Target, a thioredoxin domain-containing protein from Bacteroidales: MNKIVLTLALVFGMTACGNNTAKNSSGTEQQTAQSEKQDRVEVLYFHGKQRCATCMAIEKNAKEAVEAQFEAQLKNGALVFKTIDISKEENEAIADKYEVTWSSLFLVRYQSGKESAEDLTKYAFANARTAPDTFKQGLTEKINGLLD

Starting design, a 63-residue minibinder: MRKYRREMREFREYLEENPMLYEIVSETFDELFRKVEEDEPLTPNQERLVERMLRRFRREYKQ

Predicted complex (target, then binder):
């Protein structure tokens, strides 16, 4: 039996007060769990570390489209736009969830605790640099369909 | 690195004939291919990406 177990002891903060005041025990989570419960649409752009002209055009034009057409929804959280660098270890879990291997554009809807995802990567690469108005119009139409 | 070399070369050959796919993958593929060809160690994240990349190649494009 191999017994090499590297146990990482987590040191929890000590409050000597003796009562763990429940008022602040809800913690300081960056509200990821609460974001999962909220109905919303997410535009997820996964990218590599370096510059690719088409990759940068996708990011720029997707951001421009959502900011121009969905300002209210961005402010209230009904629409979220995220860029995710897949070369970073902290992004491994979200990249694994969608099986992302290279630059990819996803539309994700959370509705009543259910998730659907659509991979728009080929659409984005075909249109974002060479036909930016077409790309923005199609992206906008898809987002509108998911928000309804 | 040597265990990936044959399939990475197959994928590179496919990409040479499929320039739109190459444009999509190049930002990730080029460095990984170079490291595999030069027998340079991959980081754990890079190895994970190579394995997923080849799995997707086999599933979606290889035929």
């Amino acid at each position: 039996m191999n017994k090499i177990v590297l146990t990482l002891a987590l040191v929890f903060g000590m409050t000597a007060c003796g009562n763990n005041t429940a008022k602040n025990s809800s913690g300081t989570e960056q509200q990821t769990a609460q974001s999962e419960k909220q109905d919303r649409v997410e535009v997820l752009y996964f990218h590599g570390k370096q510059r690719c002209a088409t990759c940068m055009a996708i990011e720029k034009n997707a951001k421009e489209a959502v900011e121009a057409q969905f300002e209210a929804q961005l402010k209230n959280g009904a629409l979220v736009f995220k860029t995710i660098d897949i070369s970073k270890e902290e992004n491994e879990a979200i990249a694994d969830k969608y099986e992302v291997t290279w630059s990819s554009l996803f539309l994700v809807r959370y509705q009543s605790g259910k998730e659907s995802a659509e991979d728009l990567t080929k659409y984005a690469f075909a249109n974002a640099r060479t036909a930016p108005d077409t790309f923005k119009q199609g992206l906008t139409e898809k987002i509108n369909g998911l928000l309804d | 690195m040597r265990k990936y070399r044959r399939e990475m070369r197959e994928f590179r050959e496919y990409l040479e004939e499929n320039p739109m796919l190459y444009e999509i993958v190049s930002e990730t593929f080029d460095e990984l291919f170079r490291k595999v060809e030069e027998d340079e160690p991959l980081t754990p994240n890079q190895e994970r990406l190579v394995e997923r990349m080849l799995r997707r190649f086999r599933r979606e494009y290889k035929q």

The site centered on the target's W102, which all three binder helices touched. Helix 2 also reached the target's G48–C52 loop and F125, while helix 3 met the target's I86, S87 and the acidic E92 and D96. All structures and binding changes were computed, and none was checked by experiment.

## Mutant 1: E27Q

The binder's E27, in helix 2, lay along the target's G48–C52 loop, hydrogen bonding to the G48 backbone and to S103. Glutamine was predicted to be deleterious. It kept only a contact with target C52, suggesting that the loop preferred a carboxylate to a neutral amide.

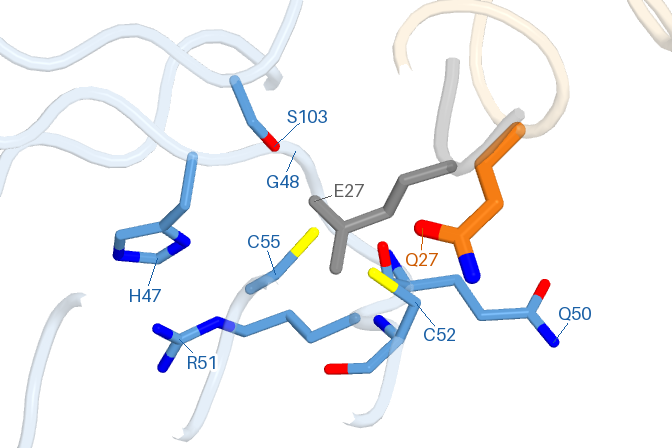
E27Q beside target G48, C52 and S103, with the old side chain gray, the new one orange and target residues blue. Only one of the repeated predictions is pictured each time, with dashes for its possible hydrogen bonds; a bond that most other predictions lack is treated as absent in the text.

## Mutant 2: F11M, I24V

F11 in binder helix 1 and I24 in helix 2 both touched target W102, and I24 also met target F125. The pair was predicted to be deleterious. V24 kept both partners, but M11 hardly reached the tryptophan, so losing the aromatic ring may have mattered.

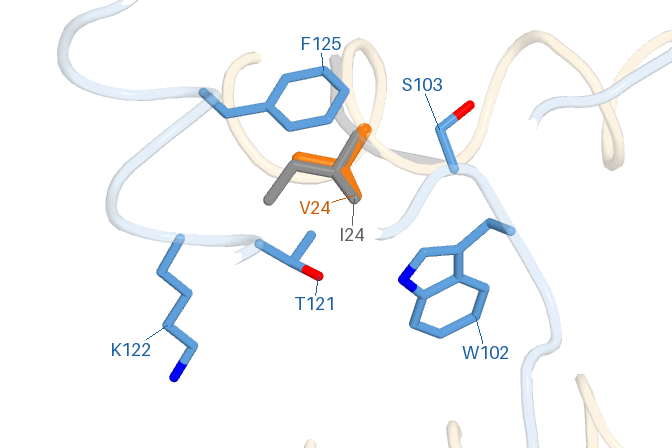
I24V near target W102 and F125.

## Mutant 3: V25I

The binder's V25, in helix 2, rested against target W102. The prediction for isoleucine was deleterious. That contact survived, while binder E27 stopped packing against target G48; perhaps the extra bulk nudged the helix.

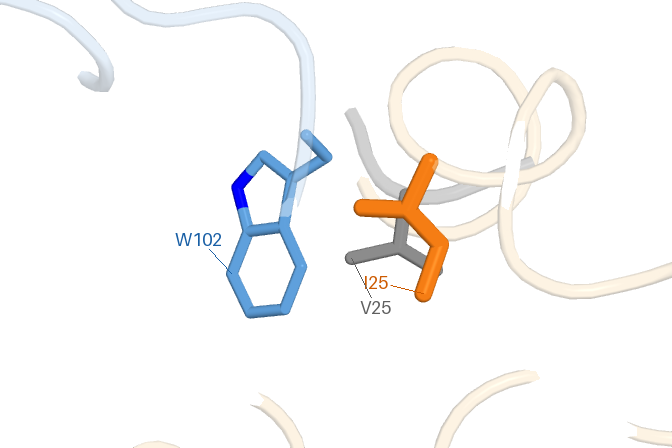
V25I beside target W102.

## Mutant 4: M20Y, E23V, V25I

In binder helix 2, M20 had no steady partner, E23 engaged target T54, F125 and R129, and V25 touched target W102. Together the edits were predicted to be deleterious. No reliable binding arrangement emerged, leaving the cause unresolved.

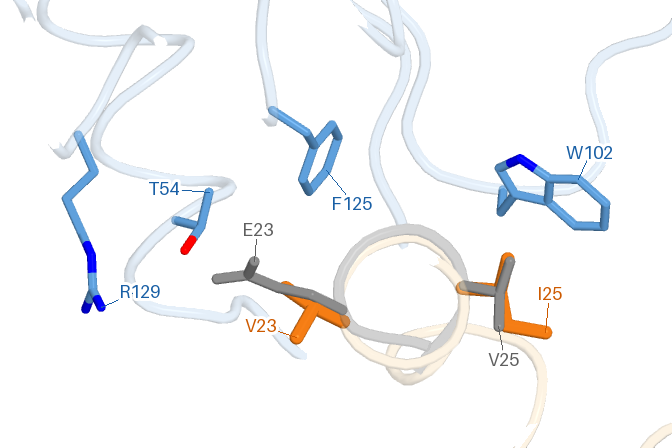
E23V and V25I with target T54, W102, F125 and R129.

## Mutant 5: T28Y, R52F

The binder's T28 (helix 2) touched target W102, while its R52 (helix 3) formed a salt bridge with target D96 and a hydrogen bond to the V100 backbone. This mutant was predicted to be deleterious. The binder shifted, Y28 met target G48, I86 and S87, and F52 lost arginine's polar bonds. Either added bulk or lost charge could have been responsible.

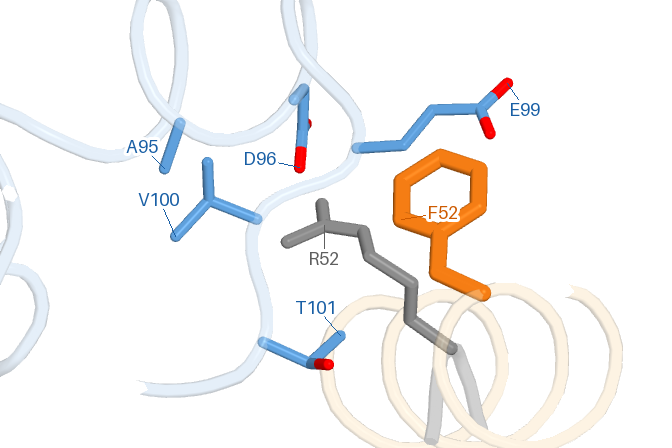
R52F near target D96, E99, V100 and T101.

## Mutant 6: E27L, R52Y, R56D

The binder's E27 held the target's G48–C52 loop, R52 paired with target D96, and R56 in helix 3 lay against target W102. Replacing all three was predicted to be strongly deleterious. The binder could not be placed with confidence, so lost charge complementarity remained only a plausible explanation.

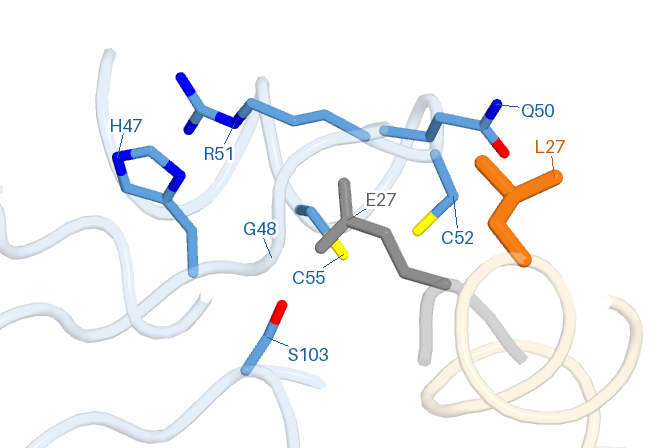
E27L among target G48, Q50, C52 and S103.

## Mutant 7: M20F, I24M

The binder's M20 made no lasting contact, and its I24 touched target W102 and F125. The edits were predicted to be beneficial, and this mutant replaced the starting design as the running best. F20 lay against target K122, F125 and A126. M24 reached target T121, K122 and F125 and made a backbone hydrogen bond with target S103. Broader nonpolar coverage probably helped, though neither edit was tested alone.

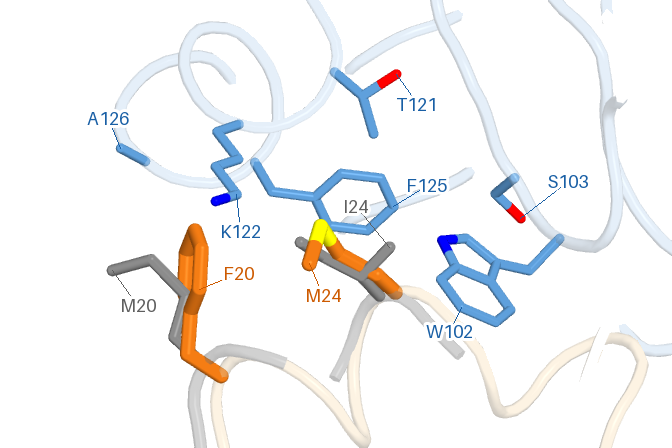
M20F and I24M with target S103, T121, K122, F125 and A126.

## Mutant 8: E23V, T28Q, M53I

The binder's E23 hydrogen bonded to target T54, T28 bonded to the target's T101 backbone, and M53 in helix 3 touched target T101 and W102. A strongly deleterious effect was predicted. Both hydrogen bonds disappeared and I53 left the tryptophan, losses that Q28's new contact with that ring apparently did not offset.

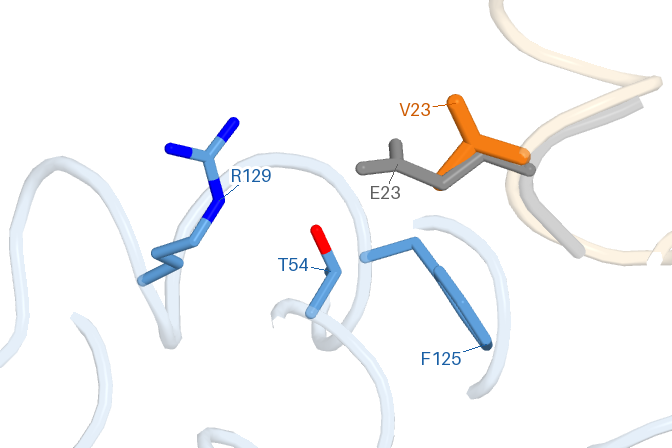
E23V near target T54, F125 and R129.

## Mutant 9: M24H

The binder's M24 nestled against target T121, K122 and F125. Histidine was predicted to be strongly deleterious. It kept the backbone bond with target S103 but packed only against F125. A rigid, polar ring probably fitted this surface less well than a flexible, nonpolar chain.

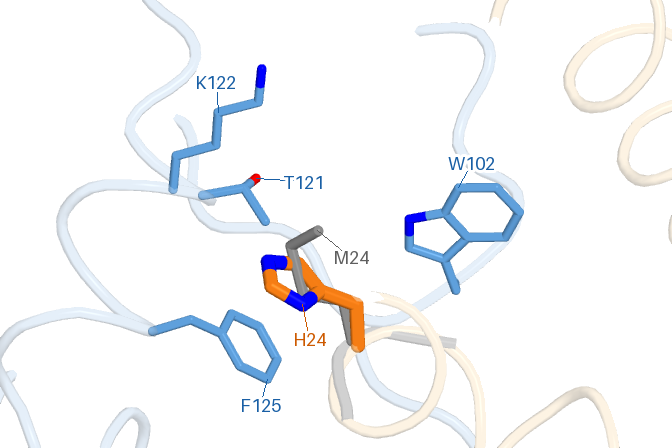
M24H beside target T121, K122 and F125.

## Mutant 10: N45H

N45, in binder helix 3, hydrogen bonded to the target's I86 backbone and touched its E92. Histidine was predicted to be beneficial and joined the running best. It kept those contacts, spread across target S87, K88 and E89, and hydrogen bonded to E92. The ring likely covered surface that asparagine could not.

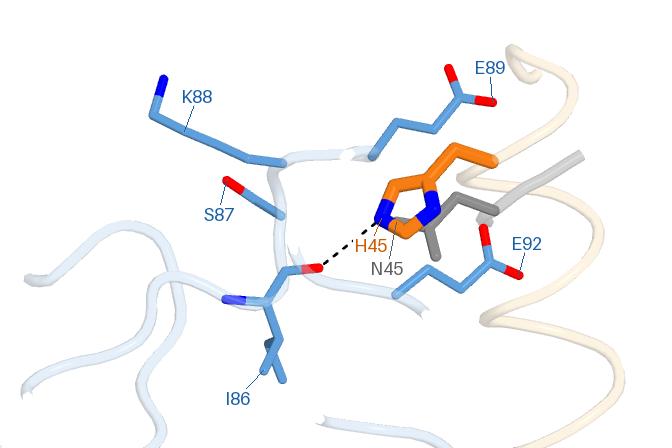
N45H with target I86, S87, K88, E89 and E92.

## Mutant 11: T28V, F33Y, H45Y

The binder's T28 now only grazed the target, F33 in helix 2 had no steady partner, and H45 covered target I86–E89 and E92. Predicted to be beneficial as a set, all three edits were carried forward. V28 packed against target I86 and W102, Y33 stayed unengaged, and Y45 kept histidine's coverage without its hydrogen bond to target E92. Valine plausibly suited its nonpolar neighbors, but its share was not isolated.

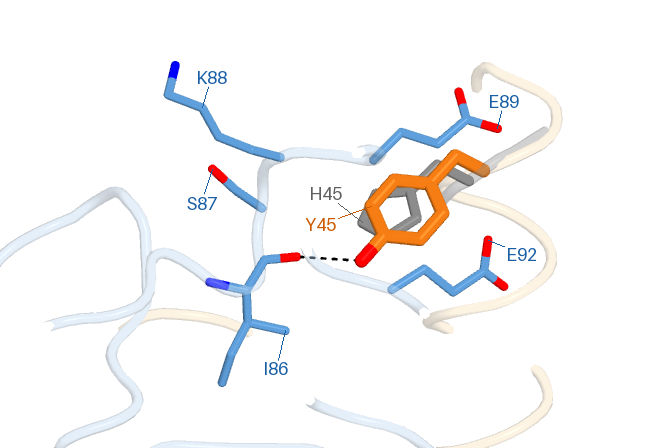
H45Y beside target I86–E89 and E92.

## Mutant 12: Y45N

The binder's Y45 lay across target S87–E89 and E92. Restoring asparagine was predicted to be strongly deleterious. N45 bonded to the target's I86 and S87 backbones but packed only against E92, suggesting that ring coverage outweighed an added hydrogen bond.

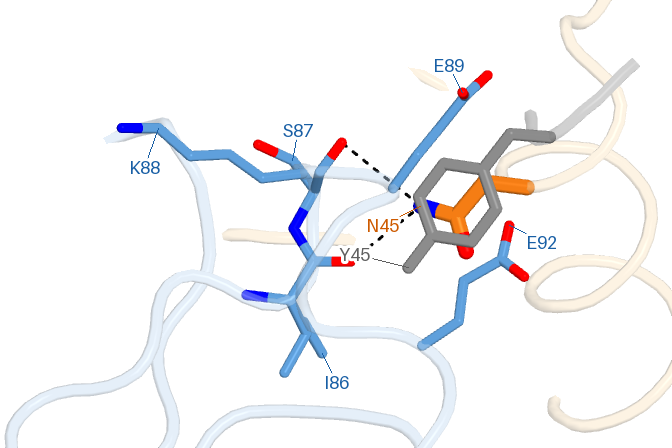
Y45N near target I86, S87 and E92.

## Mutant 13: E27D, D30E

The binder's E27 held the target's G48–C52 loop, now with a salt bridge to R51, while D30 in binder helix 2 merely brushed target Q50. The edits were predicted to be neutral and were not kept. D27 retained the salt bridge and most loop contacts, and E30 remained peripheral. The shorter acid apparently sufficed here.

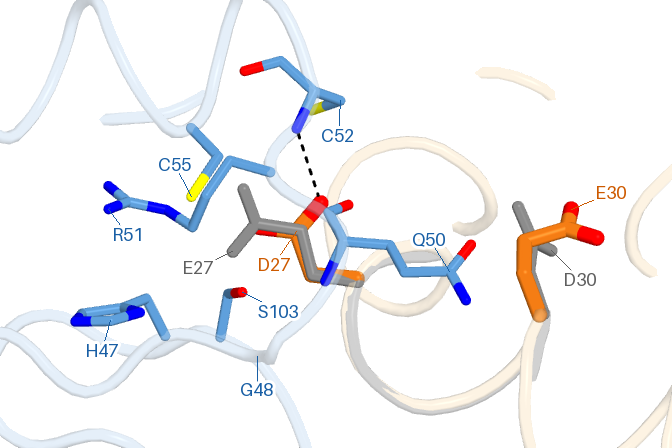
E27D and D30E with target G48, Q50, R51 and C52.

## Mutant 14: F20L, R48K

The binder's F20 covered target K122, F125 and A126, and R48 in helix 3 formed salt bridges with target E89 and E92. This combination was predicted to be deleterious. L20 scarcely reached target F125, whereas K48 still paired with target E92 and D96. Lost aromatic packing seemed the likelier cause.

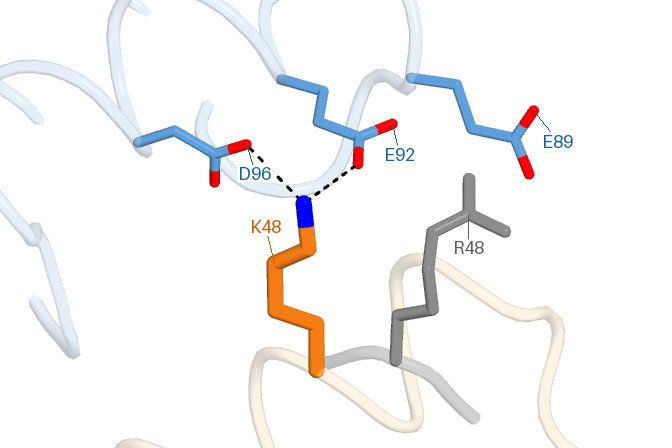
R48K near target E89, E92 and D96.

## Mutant 15: F11G

The binder's F11 leaned on target W102. For glycine, the predicted effect was strongly deleterious. The contact vanished, and binder M24 and Y45 also lost interactions. Glycine may have both left a gap and loosened helix 1.

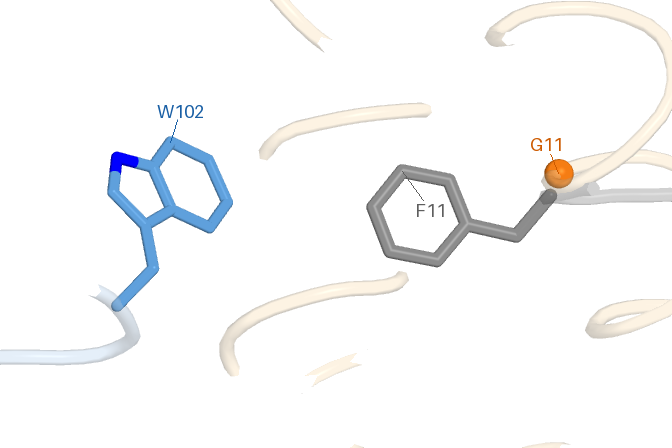
F11G beside target W102.

## Mutant 16: L21M, E27D, Y45H

The binder's L21, in helix 2, touched target W102, E27 held the target's G48–C52 loop, and Y45 covered target S87–E89. The mutant was predicted to be deleterious. M21 and H45 kept their predecessors' packing, but D27 lost target R51, C52 and C55. Aspartate's shorter reach may have made its fit depend on accompanying edits.

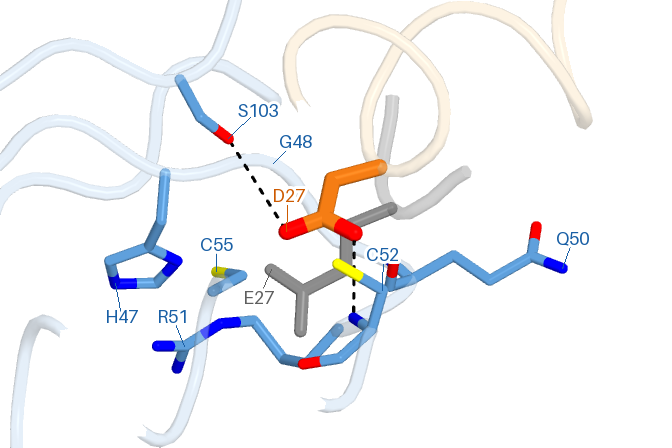
E27D among target G48, R51, C52 and C55.

## Mutant 17: E23N, M53L

The binder's E23 made polar bonds with target T54 and R129, and its M53 touched target W102. The pair was predicted to be neutral, leaving the running best unchanged. N23 kept only packing against target F125, and L53 still met the tryptophan. Those polar bonds therefore seemed dispensable.

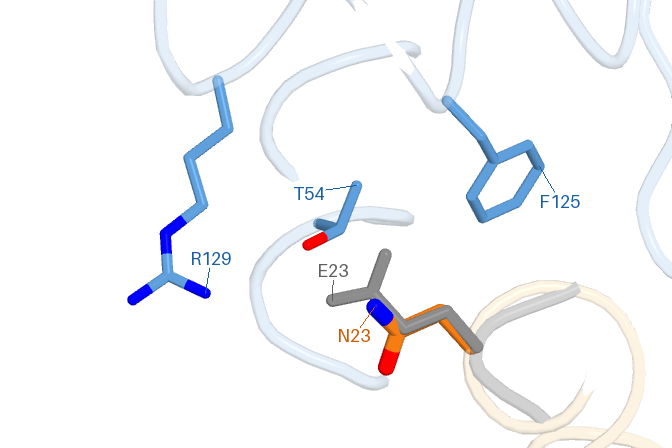
E23N with target T54, F125 and R129.

## Mutant 18: M24I, Y45N

The binder's M24 engaged target S103, T121 and F125, while its Y45 spanned target S87–E89. Reverting both was predicted to be deleterious. I24 gained target W102 but lost the hydrogen bonding to S103, and N45 covered less surface, again consistent with a preference for a ring.

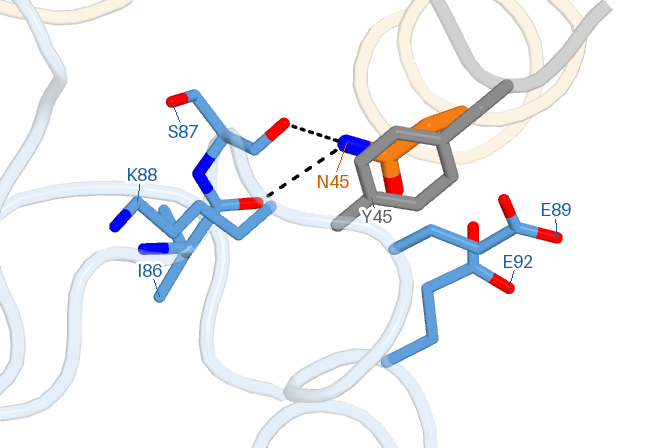
Y45N beside target I86–E89 and E92.

## Mutant 19: E27D, V28T, Y45R

The binder's E27 held the target's G48–C52 loop, V28 touched target I86 and W102, and Y45 covered target S87–E89. These edits were predicted to be strongly deleterious. D27 lost target R51, C52 and C55, and T28 lost target I86. R45 formed salt bridges with target E92 and D96 but gave up most of the ring's packing. The new charge pairs apparently could not repay the combined losses.

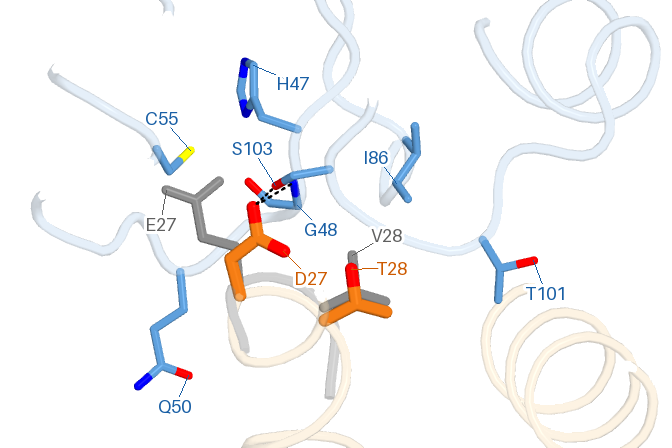
E27D and V28T with target G48, Q50, I86 and T101.

## The final design

Mutant 11 was the overall best, carrying M20F, I24M, T28V, F33Y and N45Y. Together these edits were predicted to be strongly beneficial relative to the start, and the interface was modelled with confidence.

Final sequence: MRKYRREMREFREYLEENPFLYEMVSEVFDELYRKVEEDEPLTPYQERLVERMLRRFRREYKQ

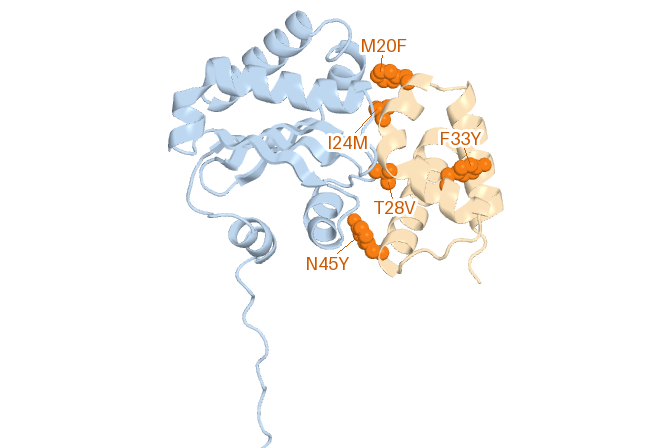
The whole final complex, with the target pale blue, the binder pale orange and side chains that differ from the start as orange spheres.

The predictions favored enclosing target W102 with binder F11, L21, V25, V28, M53, R56 and Y61, and covering the target's F125 patch with an aromatic F20 and a flexible, nonpolar M24. They also favored a ring at binder position 45, tyrosine or histidine, and an acid at 27, most dependably glutamate. Binder R48 and R52 complemented the target's acidic E89, E92 and D96, while positions 23 and 53 tolerated asparagine and leucine together.

The clearest things to avoid in the binder, judging by predictions for single edits, were glycine at 11, histidine at 24, isoleucine at 25, glutamine at 27 and asparagine at 45. Leucine at 20, bulky residues at 28 and aromatics at 52 were also disfavored, though they were tried only alongside other edits.